# Substitutions in an antibody Fv modelled against a head-to-tail adaptor

The starting design was a 221-residue antibody Fv, modelled against a largely helical surface of its target, a head-to-tail adaptor. All structures and binding outcomes here were computed, and none was measured.

Target: MNARDELAKLLFIVDNVGAPDPEHEWEILTRHSPTHTEYVYTMADALITAGYQKPRQVTTEEELDDLPPGSVVLSLSYLGQPSGQRISFQRWADGDWHRGARSGSTHPDNFLPATVLHEPEADK

Starting design: VH: EVKLHQSGAELVNPGASVKISCKAPGYRFGLNSIEWVKQRPGHGLEWIGEIFMGNGGTNYNEKFKDKATFTADTSSNTAYMQLSSLTSDDSAVYYCAKFPFNYWGQGTTVTVSS VL: DIELTQSPSSMYASLGERVTITCKASQDIENELNWFQQKPGKSPKTLIYHATKLMDGVPSRFSGSGSGQDYSLIISSLEFEDMGIYYCLQGYDLPLTFGGGTKLELK

Modelled complex:
């Protein structure tokens, strides 16, 4: 499934969290109500054109290395321990990762896996 | 608490029209379908059709295509069904429900006088 | 249109009895079948979706089975609150269609 399909499906699921199985509901609608699902795709296309993407998980240092300076990630762990709270990490211009605004850098092993919150646009 | 709320009972003359409202809980983007169902005394359930709240897109059961018209007001999260050219066969309880039928309205009784 | 044939149209059963209600579709509906319960004066309530999956809050004595064209709702041990009318619904193709209903009464 491509990114467009995944984003449209995610938009539908988020708006239908009270349903017993919103993922299955989406499959039903794509079969017999294409004008309904077409509207959701129109929303997904607008978001993609604006540069928004489905939040993605990064699980490896290699994936973090692909994120440009200024990128922000969230983790539920720090120093190999569950934190109980979401903790933000940002990649600075020096290429290192920092917890919040703290001056000391931290190694990716201390906070992976993480969710990408912000990824600066590379073509600007 | 999430519930669908329908407009009250209607007593109408043959040949008239009636418009039933169904207020749904607020969805952020309106990416949900409201289903309309007819139940006559001593009869089962019949699907009339549906409306997608986000864009007002509709699907009608062919049996009701010339009887029912669906509209939606997305700012108030309210769906409407208008029934036209009423006859005694239109006397029934009409339900709205949110697809996939996990929430139902309380029903609206329409009685067409003879 | 996909026709759903429910059997029986009505039945009597005793408390604690195992009850089976059937729904036969006019074509393969790929498990896109829901079961509803309706009590007098109330809106329908979904019990089973996707042929076999139990809705949250529905007692475990209810179960669904079947595939293709042949589906069943099973109540393993009937309780007093289970009286009412049961309907099946197919969601495979438009128009959505209901079975004729099964009225369940105490013996």
């Amino acid at each position: 499934m491509n990114a467009r399909d995944e984003l449209a499906k995610l938009l539908f699921i988020v708006d239908n969290v009270g349903a017993p199985d919103p993922e299955h509901e989406w499959e039903i609608l794509t079969r017999h109500s294409p004008t309904h699902t077409e509207y959701v795709y129109t929303m997904a296309d607008a978001l993609i054109t604006a540069g928004y993407q489905k939040p993605r998980q990064v699980t490896t240092e290699e994936e973090l290395d692909d994120l440009p300076p200024g990128s922000v990630v969230l983790s539920l762990s720090y120093l190999g321990q569950p934190s109980g709270q979401r903790i933000s990490f940002q990649r600075w211009a020096d290429g290192d990762w920092h917890r919040g605004a703290r001056s000391g850098s931290t190694h990716p092993d201390n906070f992976l896996p993480a969710t990408v919150l912000h990824e600066p646009e590379a073509d600007k | 608490e999430v519930k669908l709320h329908q407009s009250g009972a209607e007593l109408v003359n043959p040949g008239a029209s009636v418009k039933i409202s169904c207020k749904a809980p607020g969805y952020r983007f309106g990416l949900n379908s409201i289903e309309w169902v007819k139940q006559r005394p001593g009869h089962g359930l019949e699907w009339i059709g549906e409306i997608f709240m986000g864009n007002g897109g509709t699907n009608y059961n062919e049996k009701f295509k010339d009887k029912a018209t669906f509209t939606a007001d997305t700012s108030s999260n309210t769906a409407y069904m208008q029934l036209s050219s009423l006859t005694s066969d239109d006397s029934a309880v009409y339900y709205c429900a949110k697809f996939p039928f996990n929430y139902w309205g309380q029903g609206t009784t329409v009685t067409v006088s003879s | 249109d996909i026709e759903l044939t429910q059997s029986p149209s009505s039945m009597y059963a005793s408390l604690g009895e195992r009850v089976t209600i059937t729904c036969k579709a006019s074509q393969d509906i790929e498990n896109e079948l829901n079961w509803f319960q309706q009590k007098p004066g109330k809106s329908p309530k979904t019990l089973i979706y996707h042929a076999t999956k139990l809705m949250d809050g529905v007692p475990s004595r209810f179960s669904g089975s079947g595939s293709g064209q042949d589906y069943s709702l099973i109540i393993s041990s009937l309780e007093f609150e289970d009286m009412g009318i049961y309907y099946c619904l197919q969601g495979y193709d438009l128009p959505l269609t209901f079975g004729g209903g099964t009225k369940l009464e105490l013996k």

The prefixes H: and L: mark the binder's heavy and light chains, and unprefixed residues belong to the target. Numbering is sequential along each chain.

CDR-H1 directed backbone hydrogen bonds to D15 and N16 and set H:L31 among L11, F12, Y39, V40 and M43. CDR-H2 covered S33, H36, Y39 and V40, while CDR-H3 reached N16, P20, E25 and I28. The light chain met P20, H24, I28, R31 and H32.

## 1. H:R28P and H:N32Y

H:R28P with H:N32Y, compared with the starting design, produced tighter predicted binding. In CDR-H1, the arginine's backbone hydrogen bond to D15 gave way to proline resting against that residue. The tyrosine only grazed D15 and N16, much as the asparagine had grazed N16. Elsewhere, H:F29 reached V14, H:F52 reached L29, and H:K98 exchanged its E25 salt bridge for a hydrogen bond to the D15 backbone. Proline may have stiffened the loop, but neither substitution was isolated. Both were carried forward.

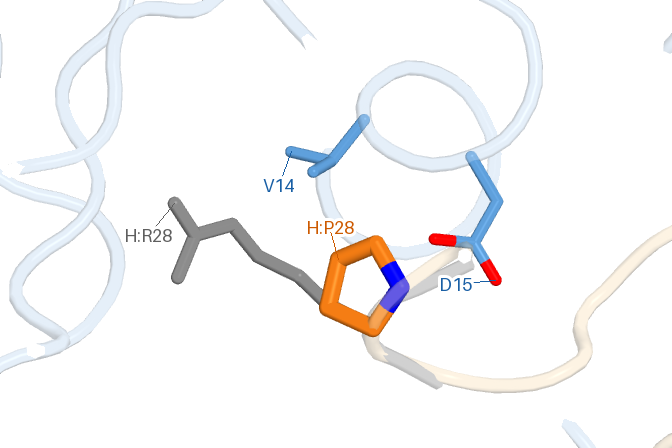
H:R28P near V14 and D15, with the old binder laid onto the new pose, the old side chain gray, the new one orange and target residues blue. Throughout, dashed lines are the polar contacts of just the one model drawn; the text follows the consensus of the predictions, so the two can differ.

## 2. H:P100L and L:E32V

H:P100L with L:E32V appeared to impair modelled binding. The CDR-H3 proline had lain against A19 and E25, whereas leucine met I28. In CDR-L1, valine still touched H24 and I28 but could not supply the glutamate's hydrogen bond to H24. Either change could have been responsible, and neither was kept.

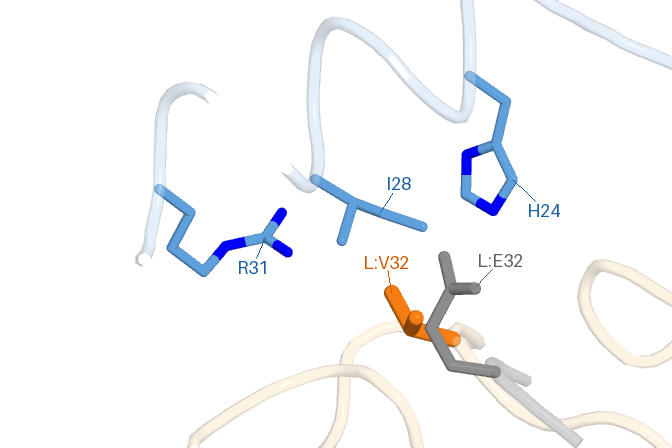
L:E32V beside H24, I28 and R31.

## 3. H:Y103W

H:Y103W was expected to weaken the complex. At the end of CDR-H3, tryptophan pressed against G18, which tyrosine had only brushed. H:P28 gained V14, while H:F52 lost L29. The contacts did not clearly explain the decline, and tyrosine was retained.

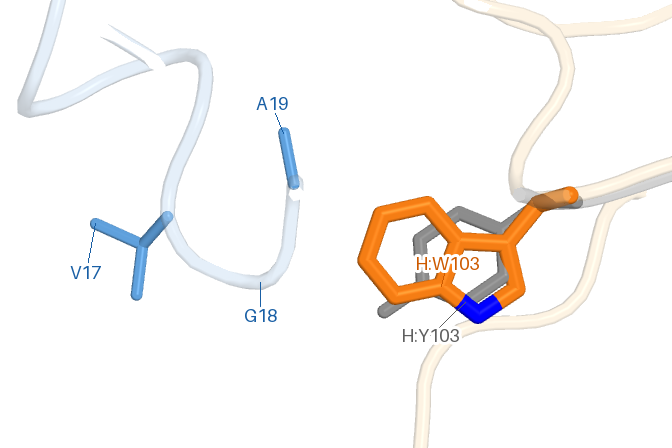
H:Y103W beside V17, G18 and A19.

## 4. H:F52Y

In the predictions, H:F52Y appeared to compromise binding. This CDR-H2 ring kept L29 and H36 but exchanged V40 for S33, and H:N59 lost its hydrogen bond to S33. The added hydroxyl may have suited this partly nonpolar site poorly and disturbed the neighbouring bond. The running best was unchanged.

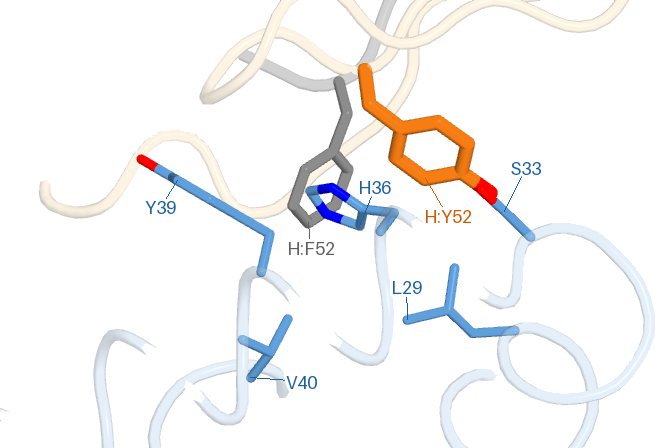
H:F52Y among L29, S33, H36, Y39 and V40.

## 5. H:P28H and H:G30K

With H:P28H and H:G30K, the binder was predicted to bind far less avidly. The proline had rested on D15, and the glycine backbone had hydrogen-bonded to it. The new design could not be placed reliably, so disruption of CDR-H1 by the larger side chains remained a conjecture. Both were discarded.

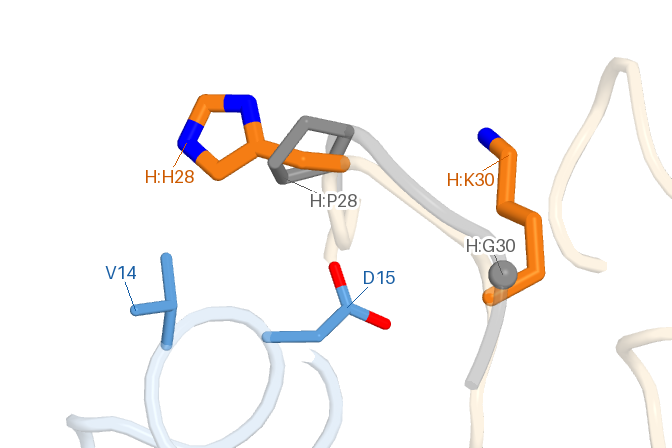
H:P28H and H:G30K near V14 and D15.

## 6. H:P28W and L:H50L

H:P28W and L:H50L, applied together, yielded a much looser predicted binder. They replaced the proline beside D15 and a CDR-L2 histidine that had hydrogen-bonded to H24. No dependable pose emerged from which to read new contacts, and the pair was dropped.

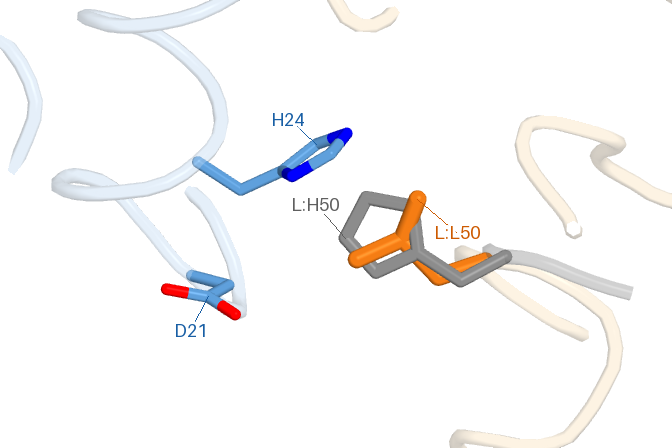
L:H50L near D21 and H24.

## 7. H:F99H

H:F99H, compared with the running best, produced tighter computed binding. The CDR-H3 phenylalanine had leaned on E25 and I28, whereas histidine hydrogen-bonded to E25. A polar ring probably suited this carboxylate, which no longer paired with H:K98. H:P28 also gained V14 and H:Y32 settled against D15, although L:Y92 lost its backbone bond to R31. This design became the running best.

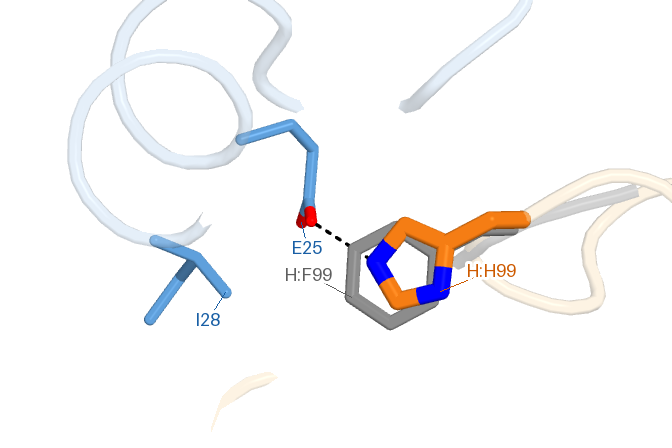
H:F99H beside E25 and I28.

## 8. H:P100L

H:P100L was expected to weaken the complex greatly. Leucine kept E25 but exchanged A19 for I28. Despite new contacts with V17, S33 and T35 elsewhere, H:P28 lost V14 and H:F29 lost L11 and V14. The proline may have held CDR-H3 in a shape that also let CDR-H1 seat well, and it was retained.

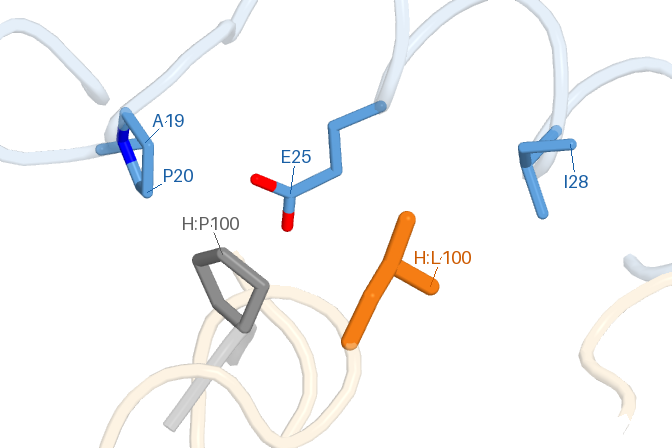
H:P100L among A19, P20, E25 and I28.

## 9. H:Y32N and L:Y92S

H:Y32N with L:Y92S appeared to compromise predicted binding severely. Asparagine only skimmed D15, where the heavy-chain tyrosine had made firm contact, while serine in CDR-L3 preserved the backbone bond to target H32. Contacts with V14, L29 and S33 were lost elsewhere. The two effects could not be separated, and neither substitution was kept.

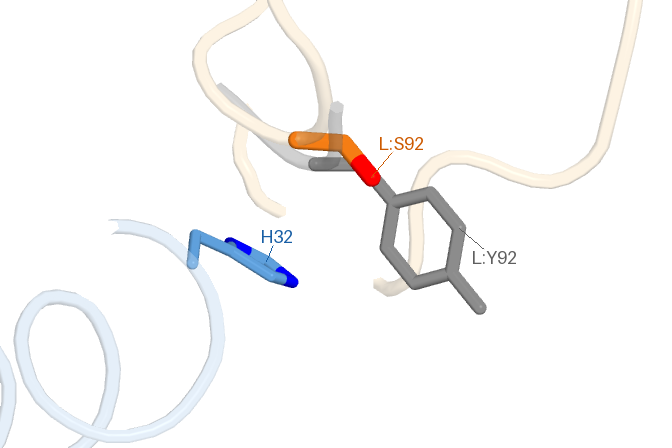
L:Y92S beside target H32.

## 10. L:H50L

With L:H50L, the binder was predicted to bind about as before. Leucine stayed against H24 but gave up the hydrogen bond and the D21 contact. L:E32 gained a possibly compensating salt bridge to R31, and H:P28 lost V14. This tolerance pointed to H:P28W as the likelier cause in design 6, although the backgrounds differed. Histidine was retained.

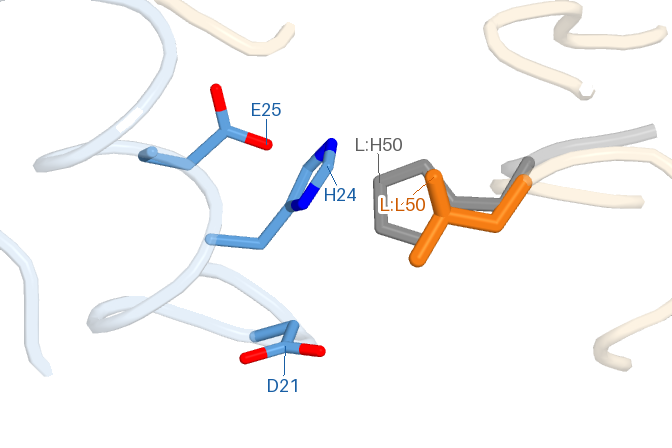
L:H50L beside D21, H24 and E25.

## 11. H:Y32N and L:D93E

H:Y32N and L:D93E yielded a far looser binder in the model. Firm contact between H:Y32 and D15 was again lost, as was that between H:F52 and L29. In CDR-L3, aspartate had grazed target H32, and glutamate found no lasting partner. The large decline shared with design 9 suggested that H:Y32 mattered, without isolating it. The running best stood.

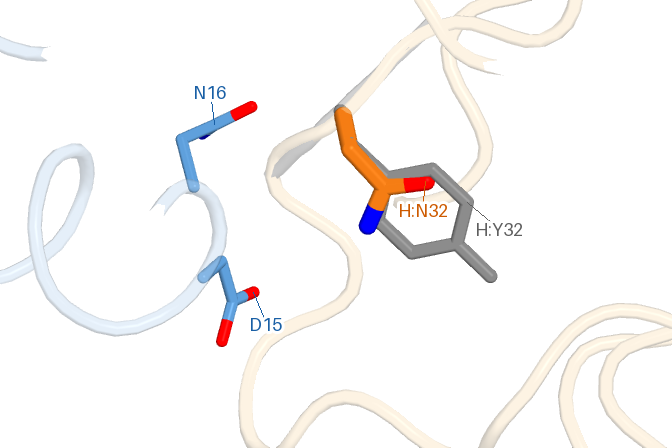
H:Y32N beside D15 and N16.

## 12. H:G54V and H:K98S

H:G54V with H:K98S, compared with the running best, produced much looser predicted binding. The CDR-H2 glycine had bonded to Y39 through its backbone, and the CDR-H3 lysine to N16 and the D15 backbone. Valine might have strained its loop, and serine might have been too short, but the pose was too uncertain to tell. Both were rejected.

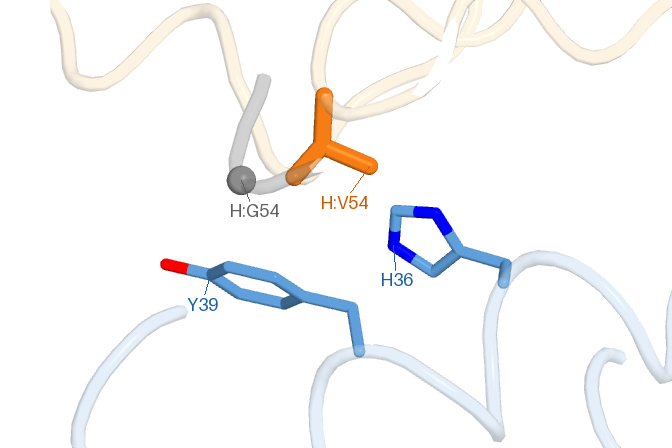
H:G54V near H36 and Y39.

## 13. H:F52Y and H:G54M

H:F52Y with H:G54M appeared to impair modelled binding greatly. Tyrosine again met S33, this time losing Y39 and V40. Methionine lay against Y39 without the glycine's backbone bond, and H:Y32 lost its hold on D15. The decline exceeded that of H:F52Y alone on an earlier background, suggesting a further cost from replacing glycine. Neither was kept.

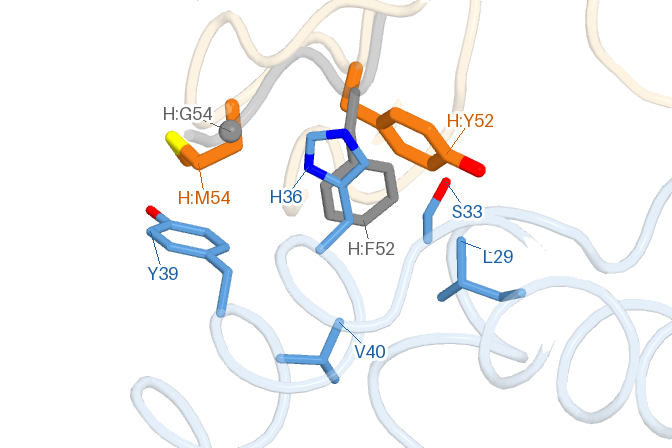
H:F52Y and H:G54M among L29, S33, H36, Y39 and V40.

## 14. H:G30N and H:S33T

H:G30N with H:S33T was expected to strengthen the complex. In CDR-H1, asparagine preserved the backbone bond to D15, and threonine brushed L29 where serine had brushed H36. Farther away, R31 gained a backbone hydrogen bond from L:Y92 and a salt bridge with L:D93, while H:Y32 eased off D15 and H:F52 off V40. A small shift in seating may have favored R31, though neither substitution could be credited alone. Both were carried forward.

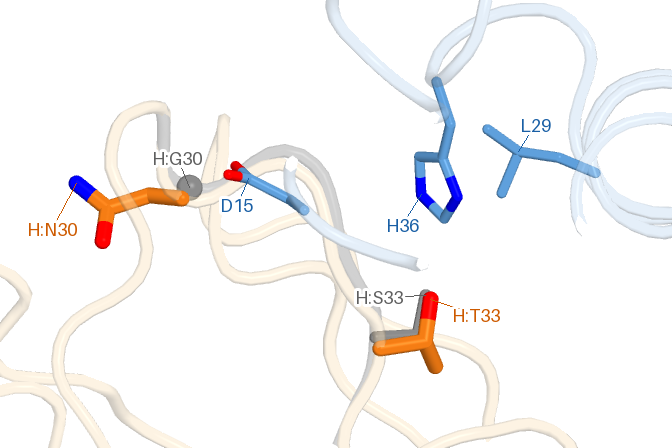
H:G30N and H:S33T with D15, L29 and H36.

## 15. L:Y49N and L:Y92A

In the predictions, L:Y49N with L:Y92A appeared to compromise binding severely. The framework asparagine still met P20. Alanine kept the backbone bond to target H32 but lost all of the tyrosine's contacts with R31. The L:D93 salt bridge, the L:G91 bond to H32 and the H:F52 contact with L29 also disappeared, although L:E30 now paired with R31. A loosened CDR-L3 was a plausible cause, and the pair was discarded.

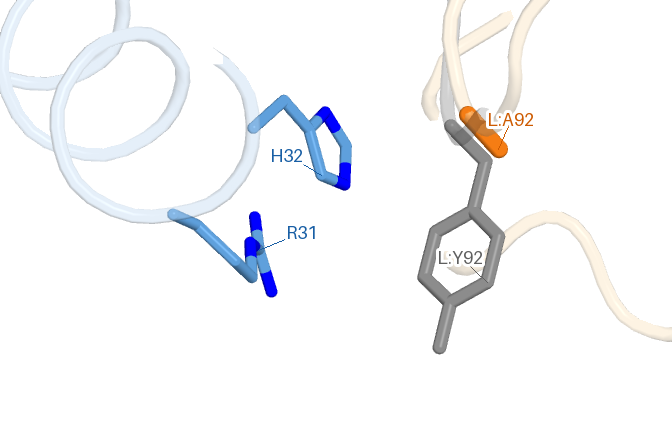
L:Y92A beside target R31 and H32.

## 16. L:E32V

With L:E32V, the binder was predicted to bind far less avidly. Valine kept I28 but lost H24, including the hydrogen bond, and H:P28 lost V14. New contacts from L:Y49 to D21 and E25 did not compensate. Glutamate's reach and polarity probably suited H24, and it was retained. The contacts did not explain why this substitution and H:P100L cost less together, on the earlier background of design 2.

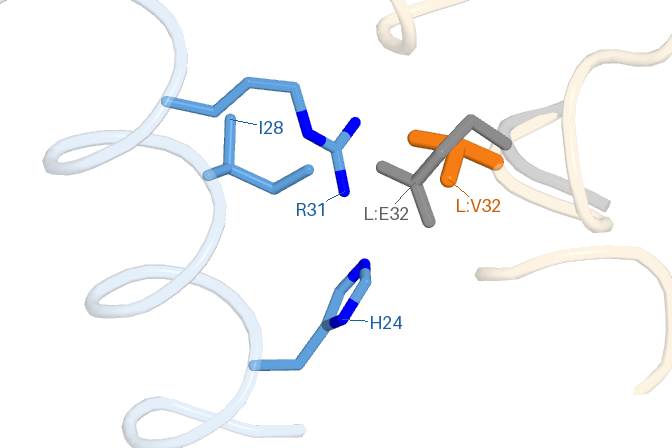
L:E32V with H24, I28 and R31.

## The final design and the target's preferences

Design 14 was the best overall, carrying H:R28P, H:G30N, H:N32Y, H:S33T and H:F99H with an unchanged light chain. Its predicted binding was far better than the starting design's, and its interface was modelled with moderate confidence.

Final design: VH: EVKLHQSGAELVNPGASVKISCKAPGYPFNLYTIEWVKQRPGHGLEWIGEIFMGNGGTNYNEKFKDKATFTADTSSNTAYMQLSSLTSDDSAVYYCAKHPFNYWGQGTTVTVSS VL: DIELTQSPSSMYASLGERVTITCKASQDIENELNWFQQKPGKSPKTLIYHATKLMDGVPSRFSGSGSGQDYSLIISSLEFEDMGIYYCLQGYDLPLTFGGGTKLELK

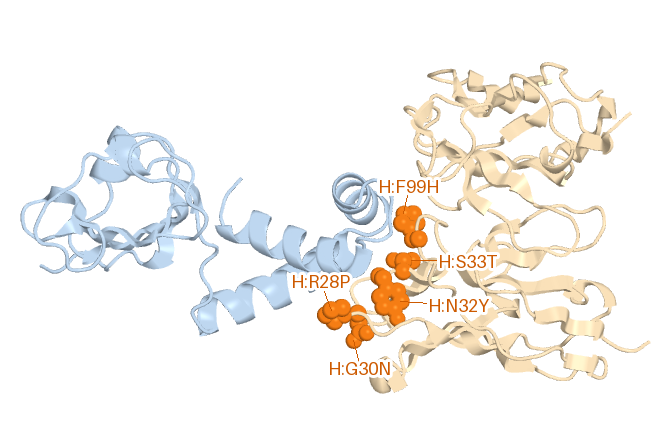
The whole final complex, with the target pale blue, the binder pale orange and side chains that differ from the start as orange spheres.

The predictions favored a CDR-H1 that offered its backbone to D15 and N16 and set nonpolar H:F29 and H:L31, neither of which was varied, against the patch around L11 and M43. H:P28, H:N30, H:Y32 and H:T33 were favored around them, on the evidence of paired substitutions only. Single substitutions supported a hydrogen-bonding H:H99 facing E25, a rigid H:P100, a hydroxyl-free ring at H:F52 and a long, polar L:E32 facing H24. Less direct evidence favored glycine at H:G54, the reach of H:K98 toward D15 and N16, and aromatic L:Y92 with acidic L:D93 at R31. L:H50 tolerated leucine.

The predictions disfavored tyrosine at H:F52, leucine at H:P100, tryptophan at H:Y103 and valine at L:E32, along with designs that placed bulkier side chains at H:P28 or H:G54.